A two-helix minibinder for a Bacillaceae cytoplasmic protein

The surface this binder covers is rich in arginine and lysine and spans helices, strands and loops of the target, a cytoplasmic protein from Bacillaceae (possibly just one domain of it). The binder is 63 residues long and meets it with two helices.

Target sequence: MKTVCLKWQLIDAESELFIERHCSNCGRTVRFQDTLVRRHNANGKNIFRFAIYKCEKNHTWNRKLETYKSFSSHVKLYKELHDRQDEVKQDDIDKFISKGHSRVLIDIEDVHGVFRLDKLLSDRISLLSRTRSAELIREGSILVNDGIVKRSRRLNSGDKITMLLEEMF

Starting binder: NIMLEILDVIEDDLWILFDIVDEQIDIVGSQELADRFEDTHDKVMDSLKEIRQIVKELIKKLN

All structures and effects on binding are computed, judged from predicted interfaces rather than measured. Each mutant carries one or two swaps in the binder and is compared with the reference, the best design up to that point.

1. What happens with Gln24His in the first helix and Glu38Arg in the second? Predicted affinity falls. The binder's Gln24 hydrogen bonds to the backbone of target Arg38, whereas histidine only grazes the target. The binder's Glu38 lies against target Lys150 and Arg151 and bonds to Ser152; arginine keeps only the Ser152 contact. A positive charge probably suits this basic loop poorly, though either swap could be responsible.

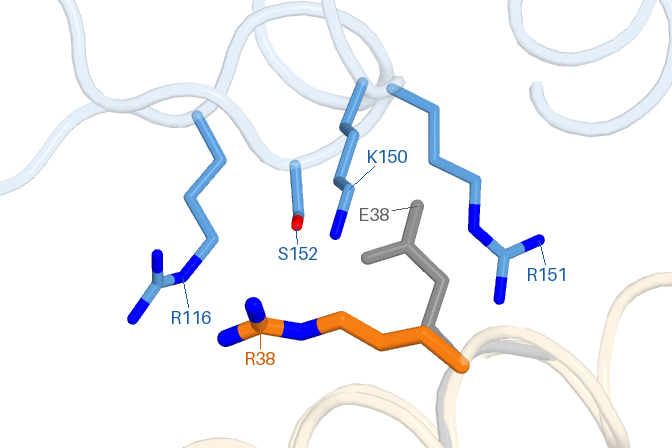
Glu38Arg near target Lys150, Arg151 and Ser152, with the old side chain gray, the new one orange and target residues blue. Here and below, any dashes link polar atoms that lie close in one sampled model; the discussion ignores those that don't recur across predictions.

2. How do Ile16Ser and Phe18Asn, both in the first helix, fare together? The modelled interaction gets stronger, and this mutant becomes the reference. Serine gives up isoleucine's contact with target His74 and hardly reaches Phe71 and Val75. Asparagine hydrogen bonds to target Arg151, which phenylalanine only leans against. A polar partner may suit that arginine better, but the pair does not separate the two effects.

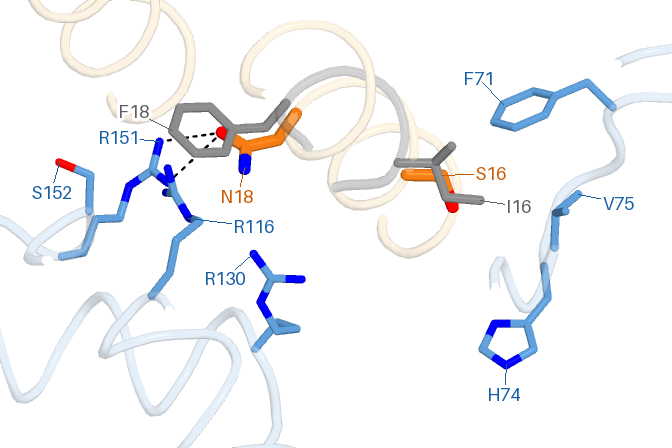
Phe18Asn and Ile16Ser, with target Phe71, His74, Val75 and Arg151.

3. What of the neighboring swaps Asn18Gly and Asp19Glu? Computed binding goes down sharply. In the reference, Asn18 bonds to target Arg151 and Asp19 forms a salt bridge with target Arg130. The mutant cannot be placed reliably, so its contacts are unknown. Glycine may loosen the helix, or the longer glutamate may misplace its charge.

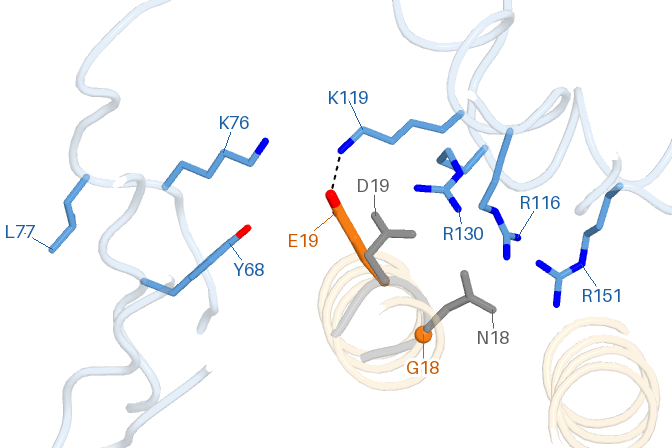
Asp19Glu and Asn18Gly, with target Arg116, Lys119, Arg130 and Arg151.

4. Does Ile20Glu, in the first helix, change the prediction? Yes, the predicted effect is negative. Isoleucine rests against target His40 and Phe71. Glutamate stays against His40 and hydrogen bonds to it, but loses Phe71, while the binder's Glu23 loses its own bond to His40. Even on a basic surface, this spot seems to prefer nonpolar packing.

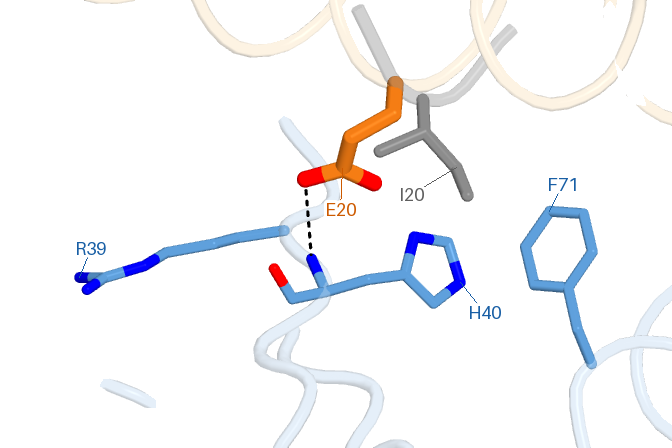
Ile20Glu, with target Arg39, His40 and Phe71.

5. What follows from Lys60Glu, near the end of the second helix? Predicted affinity is about the same, and the reference stays. Neither side chain makes lasting contact with the target, which probably explains why reversing the charge matters so little.

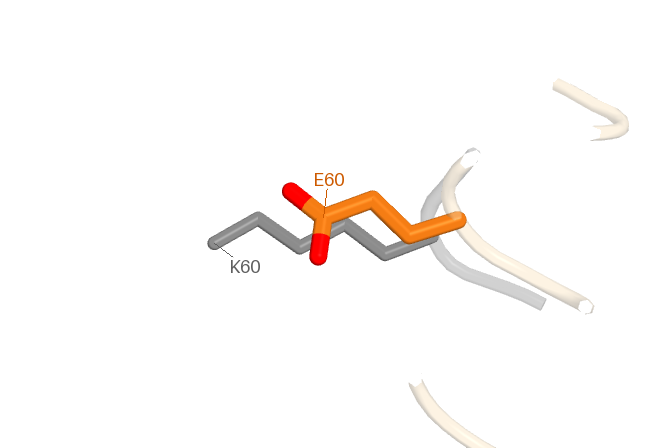
Lys60Glu, with no target residue close enough to be drawn.

6. How does Asp42Leu, midway along the second helix, compare? It is inferior by the score. Aspartate forms a salt bridge with target Arg151, while leucine settles against target Arg138 instead. The nonpolar contact apparently does not repay the lost charge pairing.

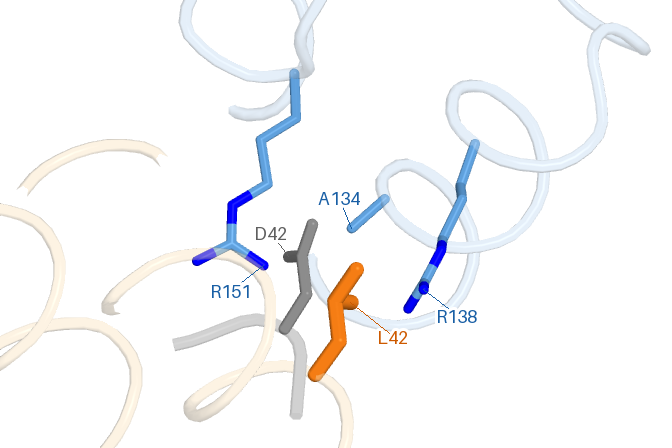
Asp42Leu, with target Ala134, Arg138 and Arg151.

7. What does Glu23Ser do in the first helix? Computed binding holds roughly steady, so the swap is not kept. Glutamate touches target Arg38, hydrogen bonds to His40 and pairs with Arg49, whereas serine only brushes Arg38 and His40. The contacts do not explain why so much can be removed at so little cost.

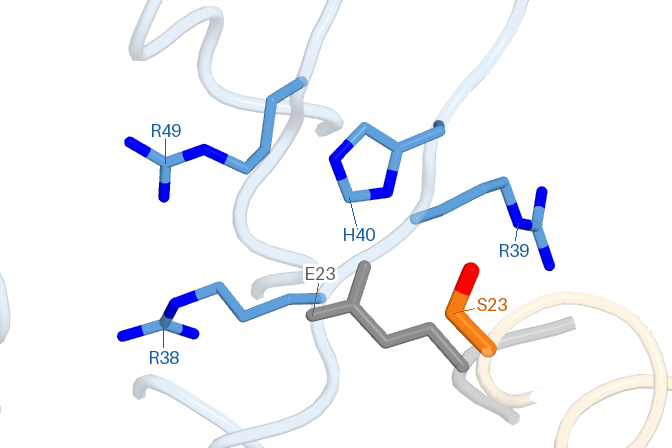
Glu23Ser, with target Arg38, His40 and Arg49.

8. What comes of Ile27Phe, late in the first helix? Predicted affinity rises, making this the new reference. Isoleucine lies against Val37 and Arg39 on a target strand. Phenylalanine keeps both and reaches target Ile52, while the binder's Glu23 and Gln24 settle against target His40. The ring probably covers this patch more fully.

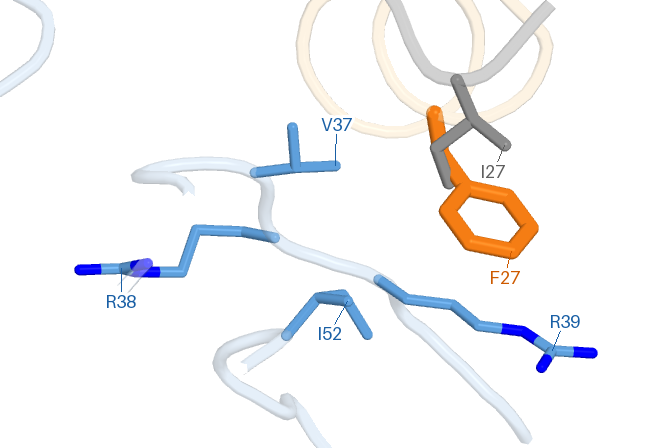
Ile27Phe, with target Val37, Arg39 and Ile52.

9. Where does Asp22Ser, in the first helix, leave the design? The predicted effect is essentially neutral, and aspartate stays. It lies against target Arg116 and forms a salt bridge with it; serine scarcely reaches that residue. This charge pair appears dispensable, perhaps because water competes well for it.

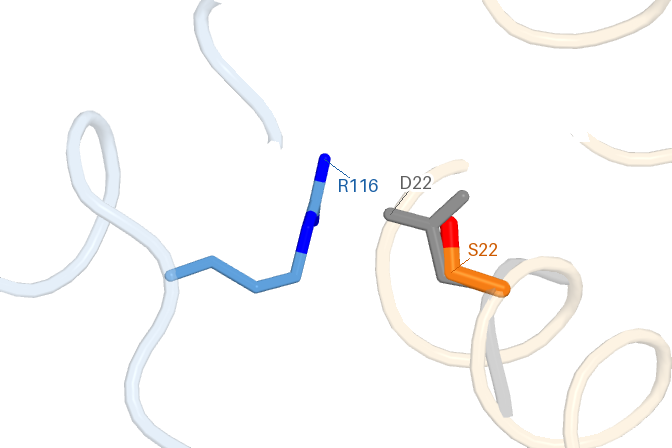
Asp22Ser, with target Arg116.

10. What results from Phe27Trp together with Glu38Tyr, one in each helix? The modelled interaction gets much weaker. Tryptophan retains target Val37 and Arg39 but loses Ile52. Tyrosine merely rests against target Ser152, giving up glutamate's contact with Lys150, its salt bridge to Arg151 and its hydrogen bonds to that loop. Both mutants that replace the binder's Glu38 do worse, suggesting that the acid matters, but each carries a second swap.

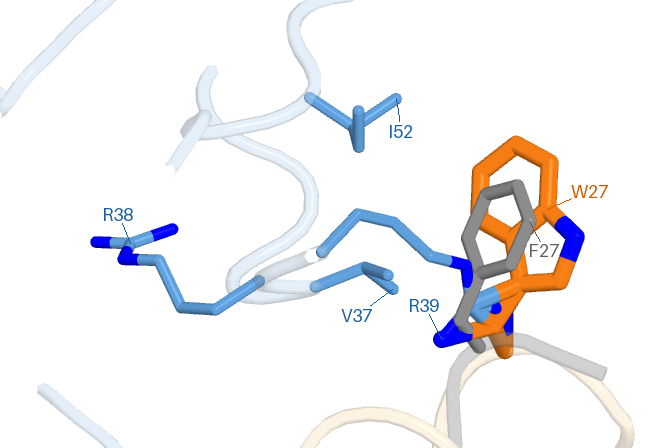
Phe27Trp, with target Val37, Arg39 and Ile52.

11. Does Met45Ile, in the second helix, make a difference? Predicted affinity hardly moves, and the reference is unchanged. Isoleucine sits against target Thr131, which methionine only skims, but the binder's His41 loses a hydrogen bond to target Arg151. The two changes may cancel, or both may be minor.

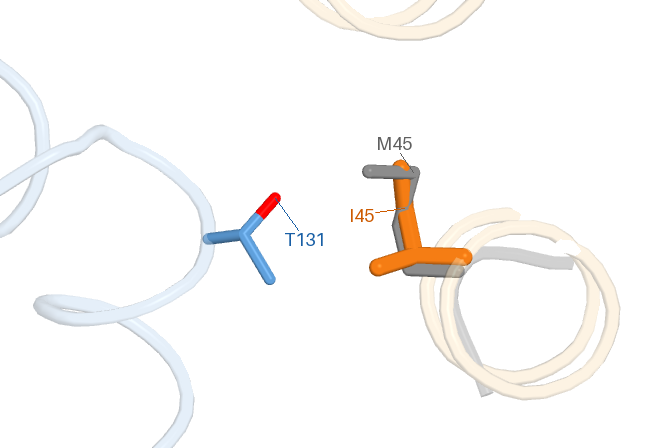
Met45Ile, with target Thr131.

12. What happens when Ser16Ile restores the starting residue? Computed binding goes up, and the mutant becomes the reference. Serine makes only glancing contact with target Val75 and Leu77. Isoleucine nestles against Val75, Tyr78 and Lys79 on a target helix, and the binder's Ile20 joins it on Val75 and Tyr78. This nonpolar cluster seems to outweigh the hydrogen bonds that the binder's Asn18 and Glu38 lose to target Arg151. In hindsight, Phe18Asn is the likelier source of the gain in mutant 2, although it is never tested alone.

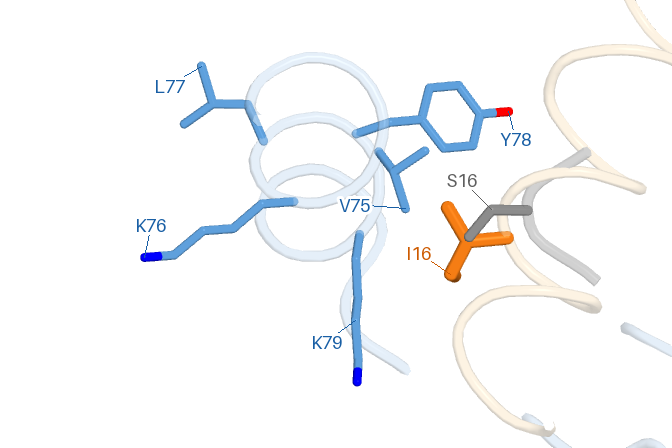
Ser16Ile, with target Val75, Leu77, Tyr78 and Lys79.

13. How does the pair Asn18Asp and Asp46Trp perform? The predicted effect is strongly negative. Asparagine now only brushes target Arg130 and Arg151. Aspartate forms salt bridges with target Arg116 and Arg151, but also approaches the like charge of target Asp118. At binder position 46, tryptophan abandons the salt bridge to target Arg138 and finds no stable partner. Repulsion, the lost bridge or both could be to blame.

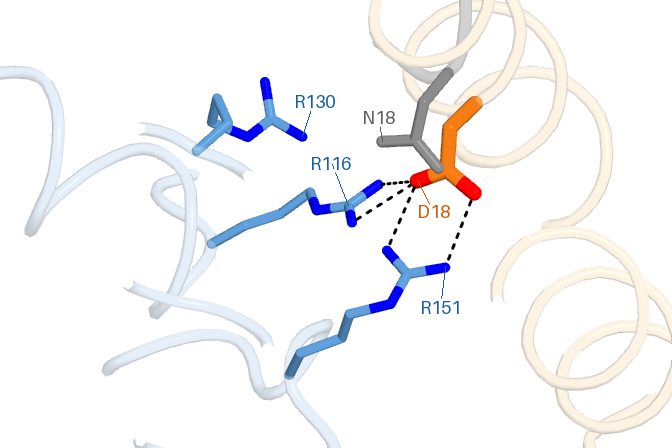
Asn18Asp, with target Arg116, Arg130 and Arg151.

14. What is the effect of Trp15Met, in the first helix? Predicted affinity falls steeply. Tryptophan spreads across target Arg130, Thr131, Ala134 and Arg151, and hydrogen bonds to Thr131. Methionine retains only Arg130. As a lone swap, this points to the tryptophan as an anchor, probably because its broad ring both fills the site and donates a hydrogen bond.

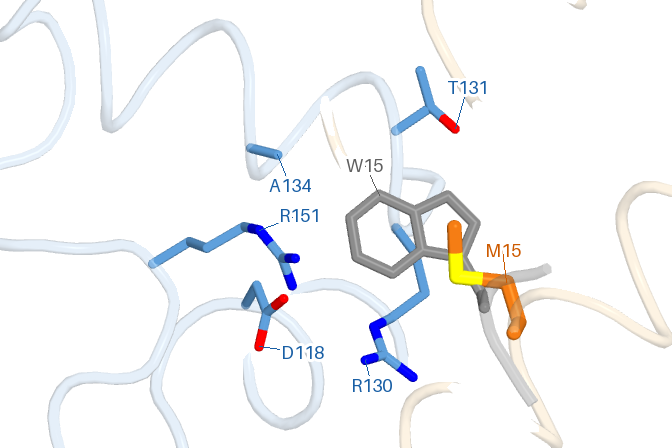
Trp15Met, with target Arg130, Thr131, Ala134 and Arg151.

15. How does Asp26Tyr, late in the first helix, measure up? By the score, it is inferior. Aspartate hardly meets target Val37, while tyrosine lies against both Val37 and Arg154. Elsewhere, however, the binder's Ile16 leaves target Tyr78 and Lys79, and its Asp12 loses a salt bridge to Lys79. The ring may gain its contacts by shifting the binder away from that target helix.

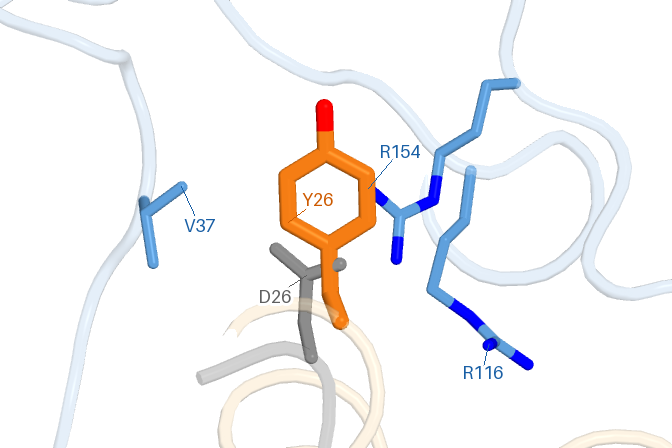
Asp26Tyr, with target Val37, Arg116 and Arg154.

16. What about Ile16Thr? The modelled interaction gets weaker. Threonine holds none of isoleucine's contacts with target Val75, Tyr78 and Lys79, and the binder's Ile20 also lets go of Val75. Like serine, it is probably too small and polar for this patch, even though it shares isoleucine's branched shape.

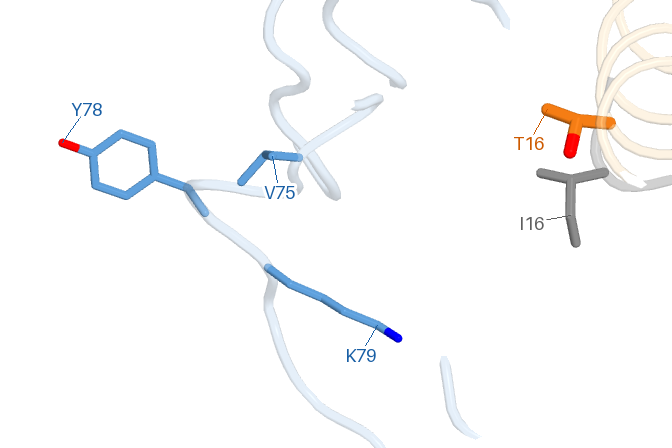
Ile16Thr, with target Val75, Tyr78 and Lys79.

17. What does the isomeric swap Leu17Ile do in the first helix? Computed binding goes down. Leucine touches target Val75, while isoleucine has no steady partner, and the binder's Asp12 and Ile16 lose contact with target Lys79. Branching nearer the backbone probably fits less well. As in mutants 15 and 16, the binder's Asn18, Glu38 and His41 gain hydrogen bonds to target Arg151 without making up the loss.

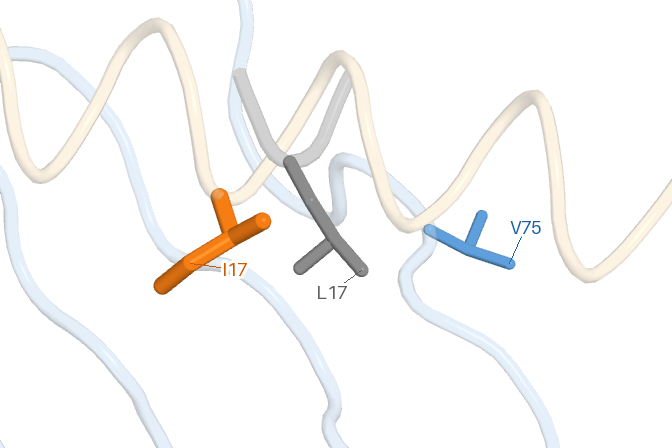
Leu17Ile, with target Val75.

18. What do Asn18Ser and Asp42Tyr do in combination? The predicted effect is negative. Serine hydrogen bonds to target Arg116, where asparagine only skims Arg130 and Arg151. Tyrosine trades the salt bridge to target Arg151 for packing against Ala134, Arg138 and Arg151, plus a bond to the Ala134 backbone. Meanwhile the binder's Ile16 loses target Val75 and Tyr78. The result agrees with Asp42Leu in suggesting that the acid matters, though neither swap is isolated here.

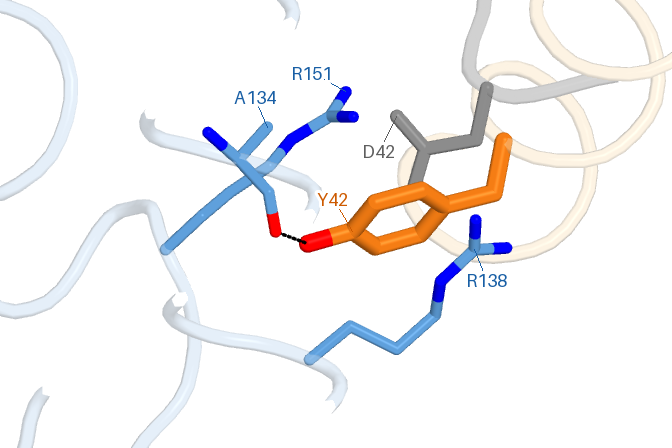
Asp42Tyr, with target Ala134, Arg138 and Arg151.

The best design overall is mutant 12, which differs from the start only by Phe18Asn and Ile27Phe. It is far superior to the start by the score, and its interface is predicted with confidence.

Final binder: NIMLEILDVIEDDLWILNDIVDEQIDFVGSQELADRFEDTHDKVMDSLKEIRQIVKELIKKLN

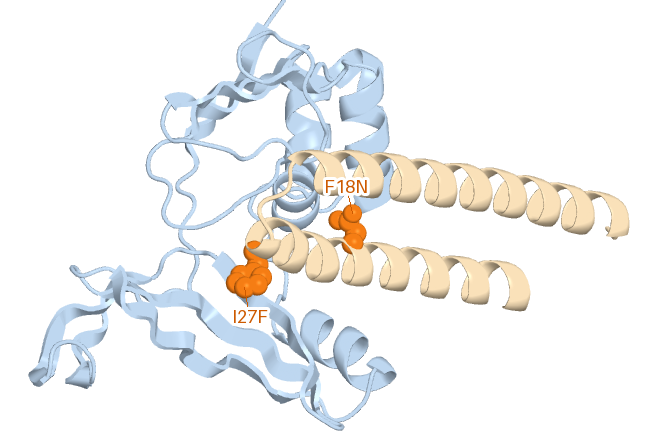
The whole final complex, with the target pale blue, the binder pale orange and the side chains that differ from the start as orange spheres.

Against this target, the predictions favor well-fitted nonpolar side chains supported by selected acids. In the binder's first helix, they favor tryptophan at 15 against target Arg130, Thr131, Ala134 and Arg151; Ile16, Leu17 and Ile20 against the target helix bearing Val75 and Tyr78; and phenylalanine at 27 over target Val37 and Arg39. In the second helix, they favor aspartate at 42, paired with target Arg151. The evidence for the binder's Asn18, Asp19, Glu38 and Asp46 is less direct, because each is changed only alongside another residue. Binder positions 22, 23, 45 and 60 tolerate the swaps tried.

The predictions argue against methionine at binder position 15, small polar residues at 16, isoleucine at 17, an acid at 20, tyrosine at 26 and leucine at 42. They also caution against adding bulky rings or hydrogen bonds at the cost of the nonpolar cluster around target Val75.